Client: The target is the bacteriophage HK97-gp10 tail component from Streptacidiphilus.

Target sequence: MAFAYTFDLTRTEIEELLASASNFSGLFGGLKKKILASASARIAERNEGKVTVELSETGIRLTDDRGVRDMVWAKVHYVVERPGLWTTQDVEHGAAILPASAVPEEDRAALAEQLRAWVGGKYTVRDGGVGR

Starting nanobody: QVQLVESGGGLVQPRGSLRLSCAASGFIDIIDFMSWYRQAPGKEREMVSTINIRDGRTNYSDSVKGRFTISRDNAKNTVYLHMNSLKPEDTAVYYCNAYTLLSFPWGQGTQVTVSS

Predicted starting complex, target first:
């Protein structure tokens, strides 16, 4: 079984996703803003603009106008389901994101279930996830 | 934000043991996972072991499974890699990494050398 989704995010939209997915209760406004700006810039380097994401039993493939990132499940760190997005990373490709808004609401439970089946103990849910 | 300091590397004989430490400081409340990676000369950096900071679940690469153990001391915000039955193939610079949504910090690395 395979899934395919497309998103088109600006750096500002990535920053908003990161802010929504993170618990900043212990941070002040100026430090929070600096941390978010740094993180959004880093994430945007590989995830800004139009990205097509294909998920299958072998891994996640991200395709954009800069090329293709093939992230094999055996080499990824964790797949983390957060409020508003899924995230993963490996050493070669850095962080990859899949915003929940790119996934039709009726697909989200099935996608999460299948990701858990493919990734096993490397799948985790933080802060309630994207919802089921 | 988050700083990581590794220690405990050194020279060890084959079949020996070593314990690496990675102390985390700064805004540690945002850390989801802490991990050990290693890089041998001429090879790509590879995952060795990882621990979920919240629930304690661990994961290991096949090459170290059964020989290495990752653990955490919650009071010290420190993660350990207990390496047993060491082989010359384990020779590498070992790096600590923290996985947060906002950043992906690395330590400076600590050299482990297993003599033949």
């Amino acid at each position: 079984m395979a899934f395919a989704y497309t998103f088109d995010l600006t750096r500002t939209e990535i920053e908003e996703l990161l802010a929504s997915a993170s618990n900043f209760s212990g941070l002040f406004g100026g430090l929070k803003k600096k941390i978010l700006a740094s993180a959004s810039a880093r994430i945007a380097e590989r995830n800004e603009g139009k990205v097509t994401v294909e998920l299958s039993e072998t891994g996640i493939r991200l395709t954009d106008d800069r090329g293709v990132r093939d992230m094999v499940w055996a080499k990824v760190h964790y797949v983390v389901e957060r409020p508003g997005l899924w995230t993963t990373q490996d050493v070669e490709h850095g962080a990859a994101i899949l915003p929940a808004s790119a996934v039709p609401e009726e697909d989200r439970a099935a996608l999460a279930e299948q990701l858990r089946a493919w990734v096993g103990g490397k799948y985790t849910v933080r802060d309630g996830g994207v919802g089921r | 934000q988050v700083q990581l300091v590794e220690s405990g590397g050194g020279l060890v004989q084959p079949r020996g043991s070593l314990r690496l430490s990675c102390a985390a400081s700064g805004f540690i409340d945002i850390i989801d996972f802490m991990s050990w990676y290693r890089q041998a000369p001429g090879k790509e950096r590879e995952m060795v072991s990882t621990i979920n900071i919240r629930d304690g679940r661990t994961n290991y690469s096949d090459s170290v499974k059964g020989r290495f153990t990752i653990s955490r001391d919650n009071a010290k915000n420190t993660v350990y890699l207990h390496m047993n039955s060491l082989k010359p193939e384990d020779t590498a610079v070992y790096y600590c990494n923290a996985y947060t949504l906002l950043s992906f910090p690395w330590g400076q690395g600590t050299q482990v050398t297993v003599s033949s």

Consultant: All structures and binding outcomes here are computed predictions, untested by experiment.

Client: The first step is Thr100Gly + Leu101Ser in the binder's CDR3. Thr100 grazes target Arg82, while Leu101 rests against target Leu18, Ala21, Ser22, Arg82 and Thr87. Should I worry about binding?

Consultant: Yes, it is predicted to worsen, and no reliable bound arrangement emerges. Serine may leave leucine's space unfilled, or glycine may loosen the loop. The starting design stays the baseline.

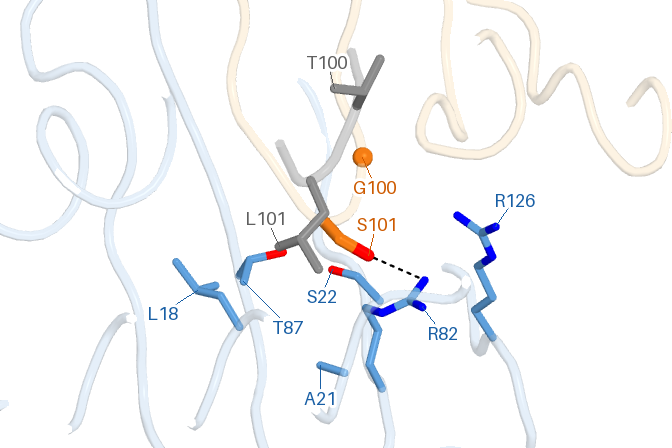
Leu101Ser + Thr100Gly near target Leu18, Arg82 and Thr87, with old side chains gray, new ones orange and target residues blue. These views use one predicted model apiece and draw its polar contacts as dashes; the text goes by what most predictions agree on, which may be fewer bonds.

Client: Does Leu101Arg + Phe104Ala improve recognition? It replaces the same leucine and a CDR3 ring lying against target Gln89.

Consultant: No, predicted recognition is far worse, with no convincing placement on the target. Arginine could be repelled by target Arg82, and alanine lacks the ring's packing surface. Neither is kept.

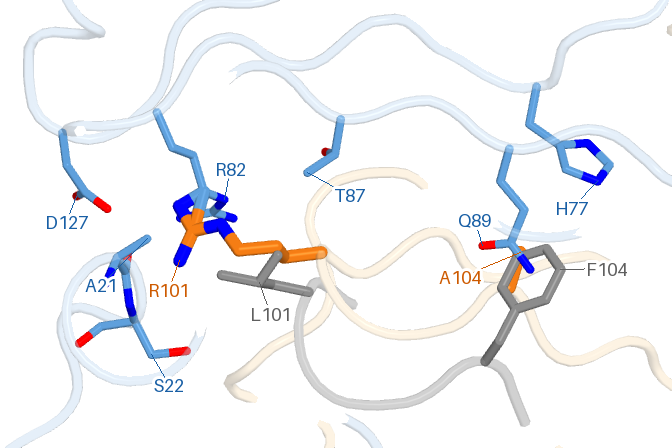
Leu101Arg + Phe104Ala near target Arg82, Thr87 and Gln89.

Client: Is binding enhanced by Arg54Gly + Ser103Gly? In CDR2, Arg54 presses against target Arg126, another positive residue. In CDR3, Ser103 has no consistent partner.

Consultant: No, predicted binding is essentially unaltered, so the baseline stands. Gly54 only brushes target Arg126, and Gly103 brushes target Arg42. Relief from repulsion may be offset by lost packing.

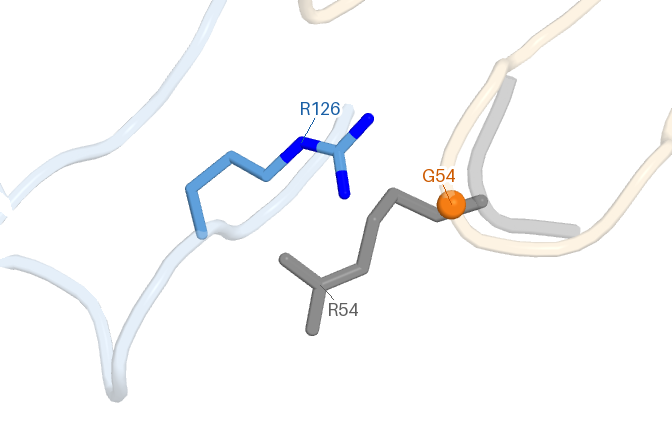
Arg54Gly beside target Arg126.

Client: Could Ser103Gly + Phe104Ser wreck binding? Of the old pair, only Phe104 has a steady contact, with target Gln89.

Consultant: No, it seems to leave modelled binding alone, and the baseline stays. Ser104 hydrogen-bonds to target Gln89, while Gly103 skims target Arg42. A polar contact with the glutamine may compensate for the missing ring.

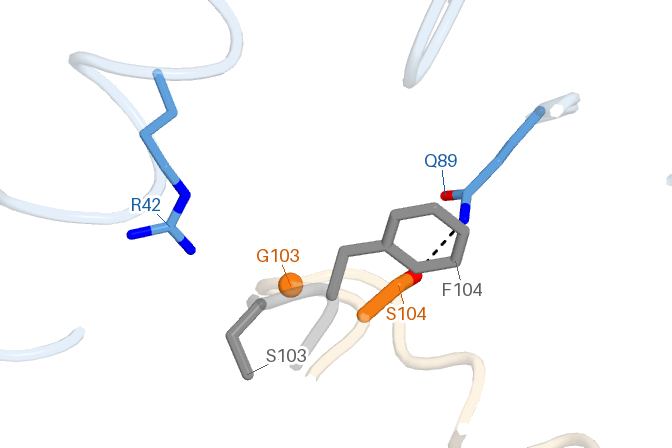
Phe104Ser + Ser103Gly with target Arg42 and Gln89.

Client: Does Thr50Phe + Leu102Phe confer better recognition? CDR2's Thr50 touches target Tyr78, and CDR3's Leu102 sits among target Phe24, Ile35 and Ala39.

Consultant: Yes, predicted recognition improves, making this the baseline. Phe50 keeps target Tyr78 and reaches target Gly121 and Lys122. Phe102 adds target Leu36 to leucine's partners. Elsewhere, binder Asp29 gains hydrogen bonds to target Ser25 and Arg126, and binder Asp32 meets target Val80, though binder Tyr37 and Leu101 lose target His77 and Ser22, respectively. The larger rings probably cover nonpolar surface better, but neither can be credited separately.

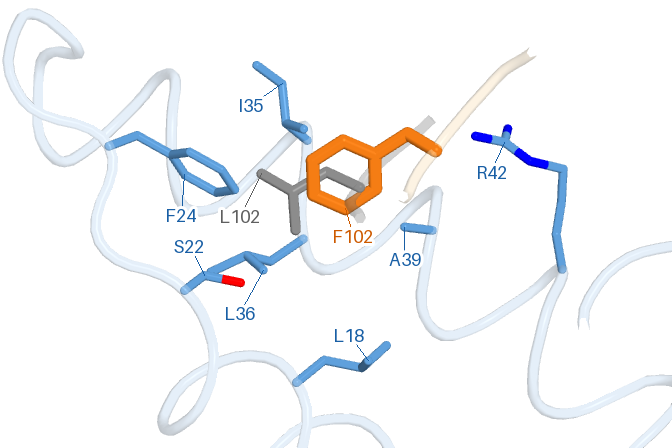
Leu102Phe among target Phe24, Ile35, Leu36 and Ala39.

Client: Is binding enhanced by Leu101Tyr? The leucine now lies against target Leu18, Arg82 and Thr87.

Consultant: No, predicted binding is diminished, so leucine stays. Tyrosine touches the same residues, while the binder's framework Met47 loses target Val76. These contacts don't clearly explain the decline.

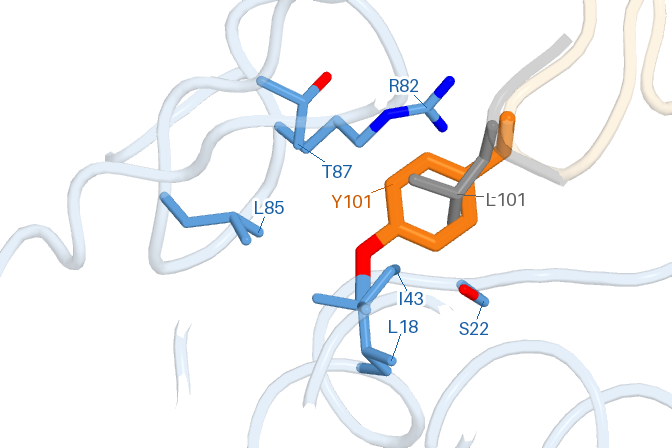
Leu101Tyr near target Leu18, Arg82 and Thr87.

Client: Should Phe50Pro + Tyr99Ile worry me? Phe50 contacts target Tyr78, Gly121 and Lys122. CDR3's Tyr99 leans on target Tyr78 and Gln89, hydrogen-bonding to the latter's backbone.

Consultant: Yes, binding is predicted to fall sharply, with no dependable complex, and the baseline holds. Both aromatic rings and the tyrosine hydroxyl disappear, probably costing packing and the hydrogen bond. Proline could also distort the binder's backbone.

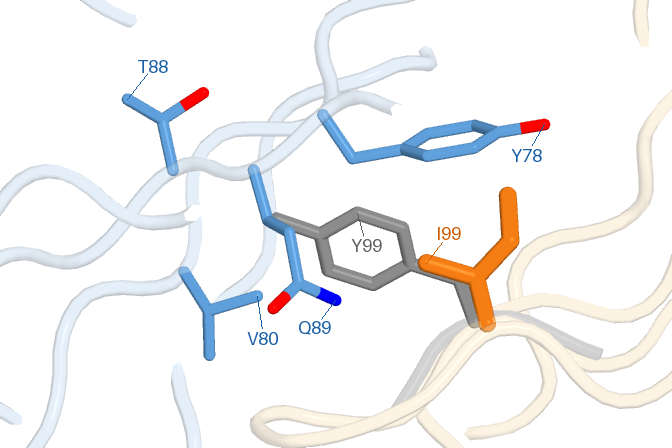
Tyr99Ile laid onto the earlier design's pose, near target Tyr78 and Gln89.

Client: Does Arg57Tyr + Tyr99Leu improve recognition? It replaces that same tyrosine and a CDR2 arginine close to the like-charged target Arg116.

Consultant: No, predicted recognition worsens greatly and the binder's placement is uncertain, so both are dropped. Any relief from repulsion seems outweighed. Together with the previous step, this suggests that aliphatic side chains replace Tyr99 poorly, although neither step isolates it.

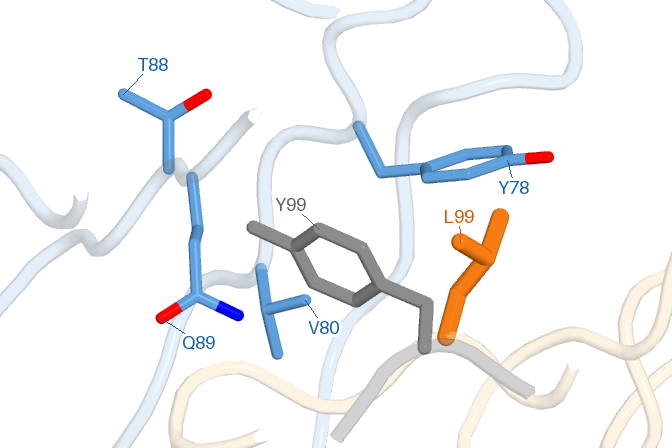
Tyr99Leu laid onto the earlier design's pose, near target Tyr78, Val80 and Gln89.

Client: Is binding enhanced by Ile30Ser? This CDR1 isoleucine nestles against target Phe24.

Consultant: No, predicted binding is greatly diminished, without a reliable bound structure. Here a single change is responsible. Small, polar serine probably cannot supply the hydrophobic contact that the target's ring favors, so Ile30 stays.

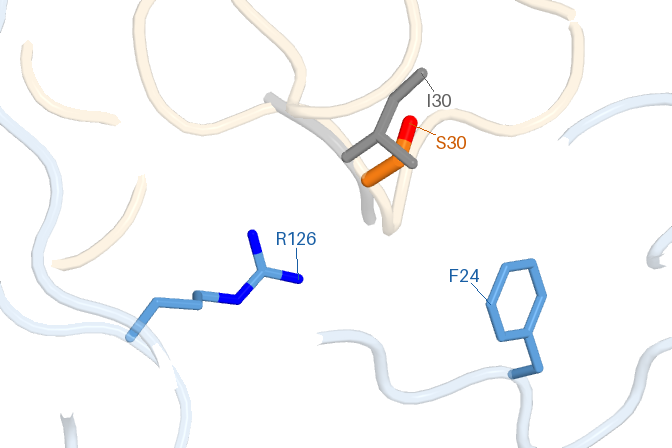
Ile30Ser with target Phe24 and Arg126.

Client: Might Asp32Asn + Arg57Ser wreck binding? CDR1's Asp32 touches target Val80 and forms salt bridges with target Arg82 and Arg126. Binder Arg57 sits near target Arg116.

Consultant: Yes, a large loss is predicted, with no settled arrangement, and the pair is discarded. Asparagine has aspartate's size without its charge, so lost salt bridges are a likely cause, though Arg57Ser may contribute.

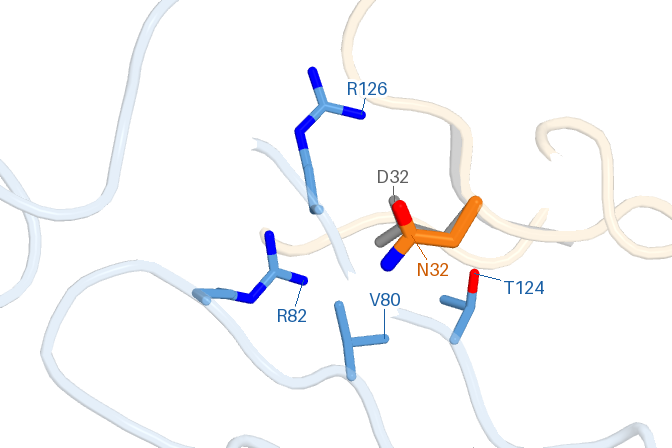
Asp32Asn laid onto the earlier design's pose, near target Arg82 and Arg126.

Client: Does Ile31Val improve recognition? This CDR1 residue makes only glancing contact with target Arg126.

Consultant: No, predicted recognition is about the same, and the baseline keeps isoleucine. Valine touches target Arg126 just as lightly, so the missing carbon probably contributes little.

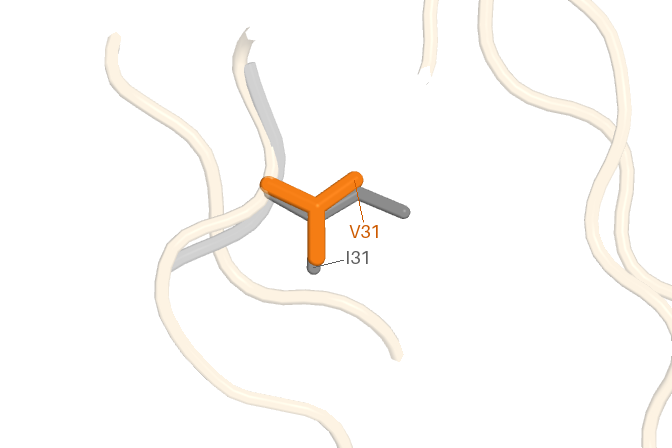
Ile31Val, with no target residue close enough to draw.

Client: Is binding enhanced by Phe50Leu + Thr100Ile? Phe50 covers target Tyr78, Gly121 and Lys122, while Thr100 makes a backbone hydrogen bond with target Gln89.

Consultant: No, it is predicted to be much weaker, and no trustworthy complex emerges. Leucine may not span the surface the flat ring covers, or isoleucine may disturb CDR3. The baseline is unchanged.

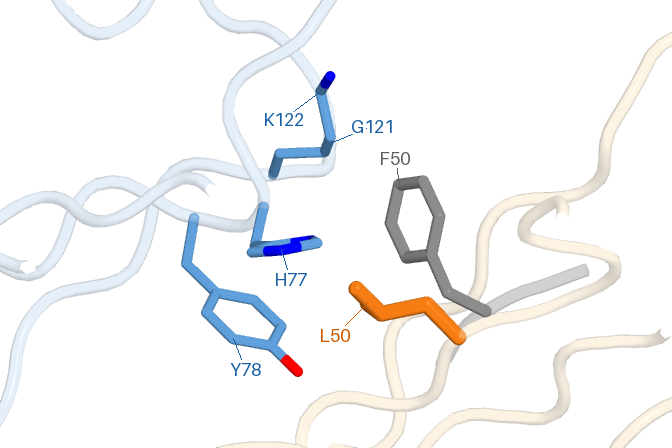
Phe50Leu near target Tyr78, Gly121 and Lys122.

Client: Should I be concerned about Asp32Glu + Phe50Ile? It alters the aspartate bridging target Arg82 and Arg126, and the ring against target Tyr78.

Consultant: Yes, predicted binding worsens severely, with no clear placement, so neither is kept. Glutamate retains the charge but may reach too far. Alternatively, losing the ring may be enough, since every replacement of Phe50 so far accompanies a large decline, always alongside another change.

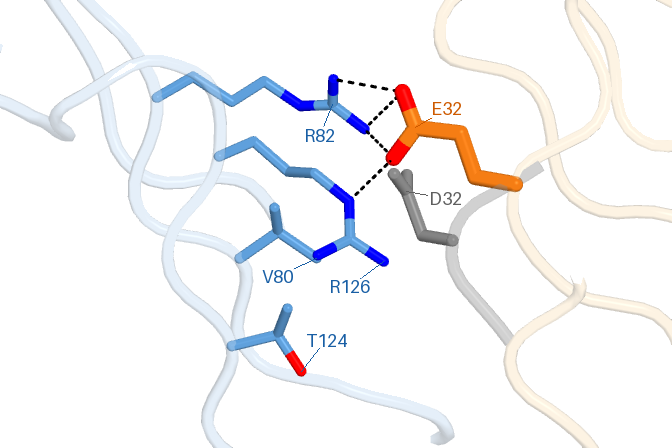
Asp32Glu near target Val80, Arg82 and Arg126.

Client: Does Arg54Ile + Leu101Tyr confer improved recognition? Arg54 lies against target Thr124 and the like-charged Arg126. Leu101 contacts target Leu18, Arg82 and Thr87.

Consultant: Yes, predicted recognition improves, and both enter the baseline. Ile54 rests on target Arg126, and Tyr101 meets target Leu18, Phe24 and Arg82. Binder Ile31 gains a backbone hydrogen bond with target Arg126, and binder Phe104 reaches target His77. Binder Asp29, Ser35 and Met47 lose their respective contacts with target Ser25, Tyr78 and Val76.

Because Leu101Tyr alone does worse on the same baseline, Arg54Ile makes the difference. Isoleucine probably removes repulsion while retaining the packing that glycine gives up.

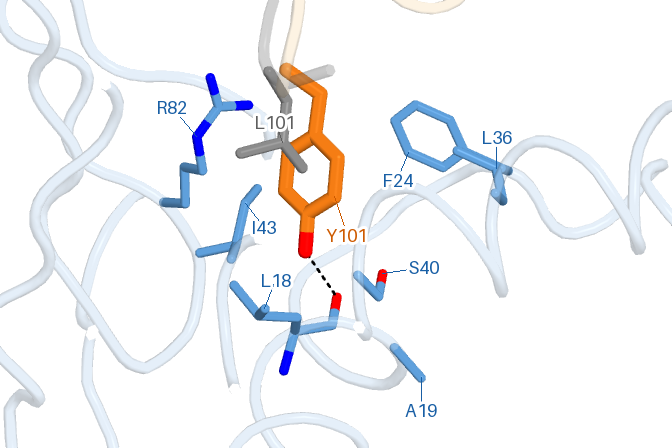
Leu101Tyr among target Leu18, Phe24 and Arg82.

Client: Is binding enhanced by Ser103Gly alone? The serine now just brushes target Gln89.

Consultant: Yes, predicted binding is enhanced, and this becomes the baseline. Glycine also only brushes that glutamine, but other contacts shift. Binder Asp29 gains a salt bridge with target Lys32, binder Thr100 makes a backbone hydrogen bond with target Gln89, and binder Phe102 trades target Ile35 for Ser40. Glycine's flexibility may let CDR3 settle better. Its earlier pairings are neutral, so the benefit may depend on the surrounding sequence.

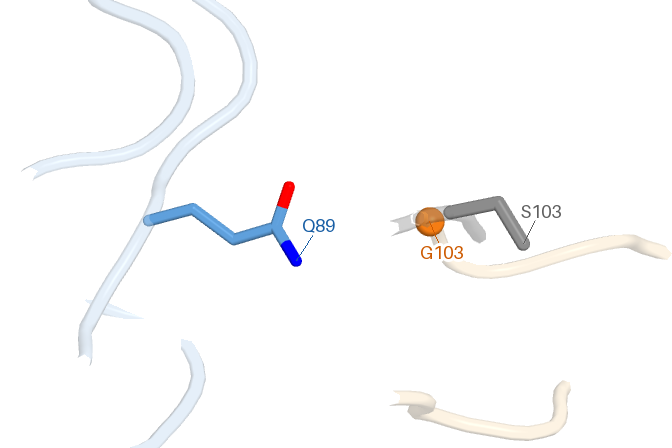
Ser103Gly beside target Gln89.

Client: Could Ile31Asp + Tyr101Glu ruin binding? Ile31 has its backbone hydrogen bond with target Arg126, and Tyr101 now lies against target Leu18, Arg82 and Thr87.

Consultant: Yes, binding is expected to be far worse, with no credible bound structure, so the baseline stands. Nearby arginines don't guarantee that acids will help. Glutamate probably suits target Leu18 poorly, and Asp31 would crowd negative charge between binder Asp29 and Asp32.

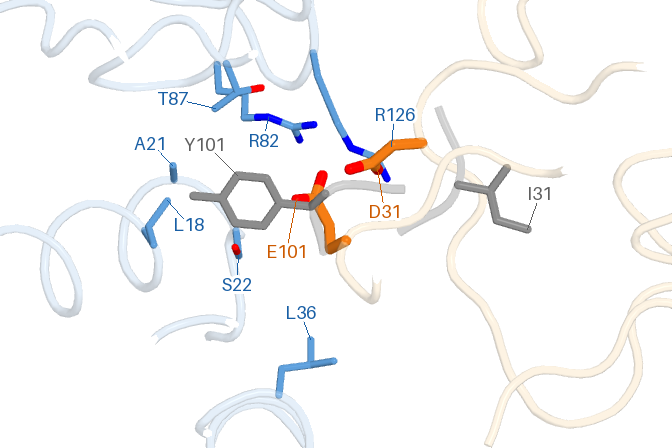
Tyr101Glu + Ile31Asp laid onto the earlier design's pose, near target Leu18, Arg82 and Arg126.

Client: Does Ile54Arg improve recognition? The isoleucine currently rests against target Arg126.

Consultant: No, predicted recognition is far worse, so Ile54 stays. Arginine still touches target Arg126 but brings positive charges together. Binder Ile31 loses its backbone bond to that residue, and binder Asp32 and Phe102 lose target Val80 and Ser40, respectively, although binder Ser35 regains its hydrogen bond to target Tyr78. Repulsion probably unsettles the surrounding contacts.

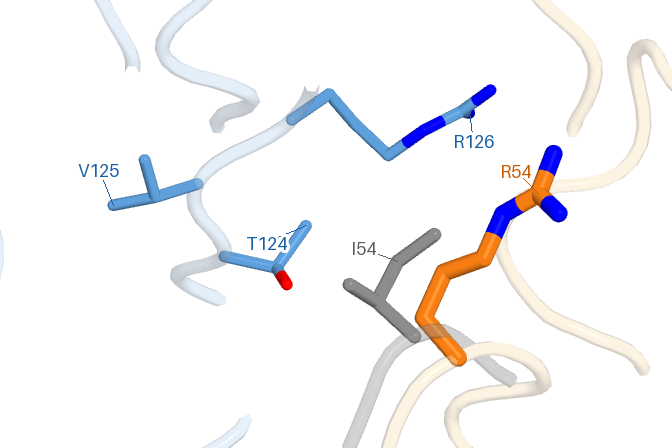
Ile54Arg near target Thr124, Val125 and Arg126.

Client: Is binding enhanced by Asp29Glu + Gly103Phe? CDR1's Asp29 has a salt bridge with target Lys32 and a backbone hydrogen bond with target Arg126. Gly103 skims target Gln89.

Consultant: No, predicted binding is greatly diminished, and neither is kept. Glu29 retains the backbone bond but loses the salt bridge. Phe103 hardly touches target Gln89, and binder Phe102 loses target Ser40. The longer acid may misplace its charge, while phenylalanine may restrict the loop without adding useful packing.

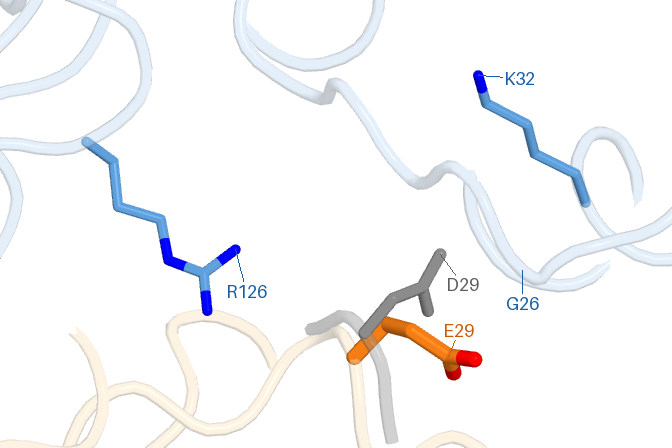
Asp29Glu near target Gly26, Lys32 and Arg126.

Client: Which design is best overall?

Consultant: The one carrying Thr50Phe + Arg54Ile + Leu101Tyr + Leu102Phe + Ser103Gly. It is predicted to bind far better than the start, with a confidently modelled interface.

Final sequence: QVQLVESGGGLVQPRGSLRLSCAASGFIDIIDFMSWYRQAPGKEREMVSFINIIDGRTNYSDSVKGRFTISRDNAKNTVYLHMNSLKPEDTAVYYCNAYTYFGFPWGQGTQVTVSS

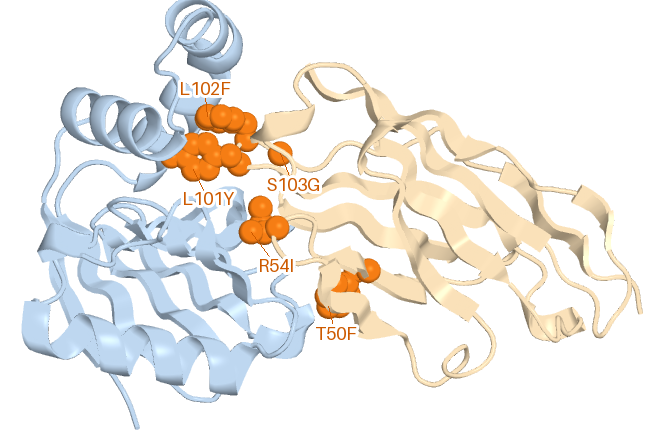
The whole final complex, with the target pale blue, the binder pale orange and side chains that differ from the start as orange spheres.

Client: What does this target want from a binder?

Consultant: The predictions favor broad hydrophobic and aromatic packing. Binder Ile30 meets target Phe24 and Leu36, while binder Phe33 and Phe50 cover target Tyr78 and Lys122. In CDR3, Tyr99 offers a ring and a hydrogen bond at target Gln89, Tyr101 lies by target Leu18 and Arg82, and Phe102 follows the target's helix from Leu36 to Ile43. Position 101 appears to need uncharged bulk, though tyrosine is not shown to beat leucine by itself.

They also favor precisely placed short acids, with binder Asp32 at target Arg82 and Arg126, and binder Asp29 at target Lys32. Binder position 54 does best with an uncharged side chain that packs against target Arg126, and position 103 with glycine in this final setting.

The clearest things to avoid, from single changes, are serine at binder position 30 and arginine at 54. With less certainty, since those changes come in pairs, the predictions disfavor removing the binder's rings at 50 or 99, neutralizing its Asp32, lengthening either acid, or putting a small or charged residue at 101.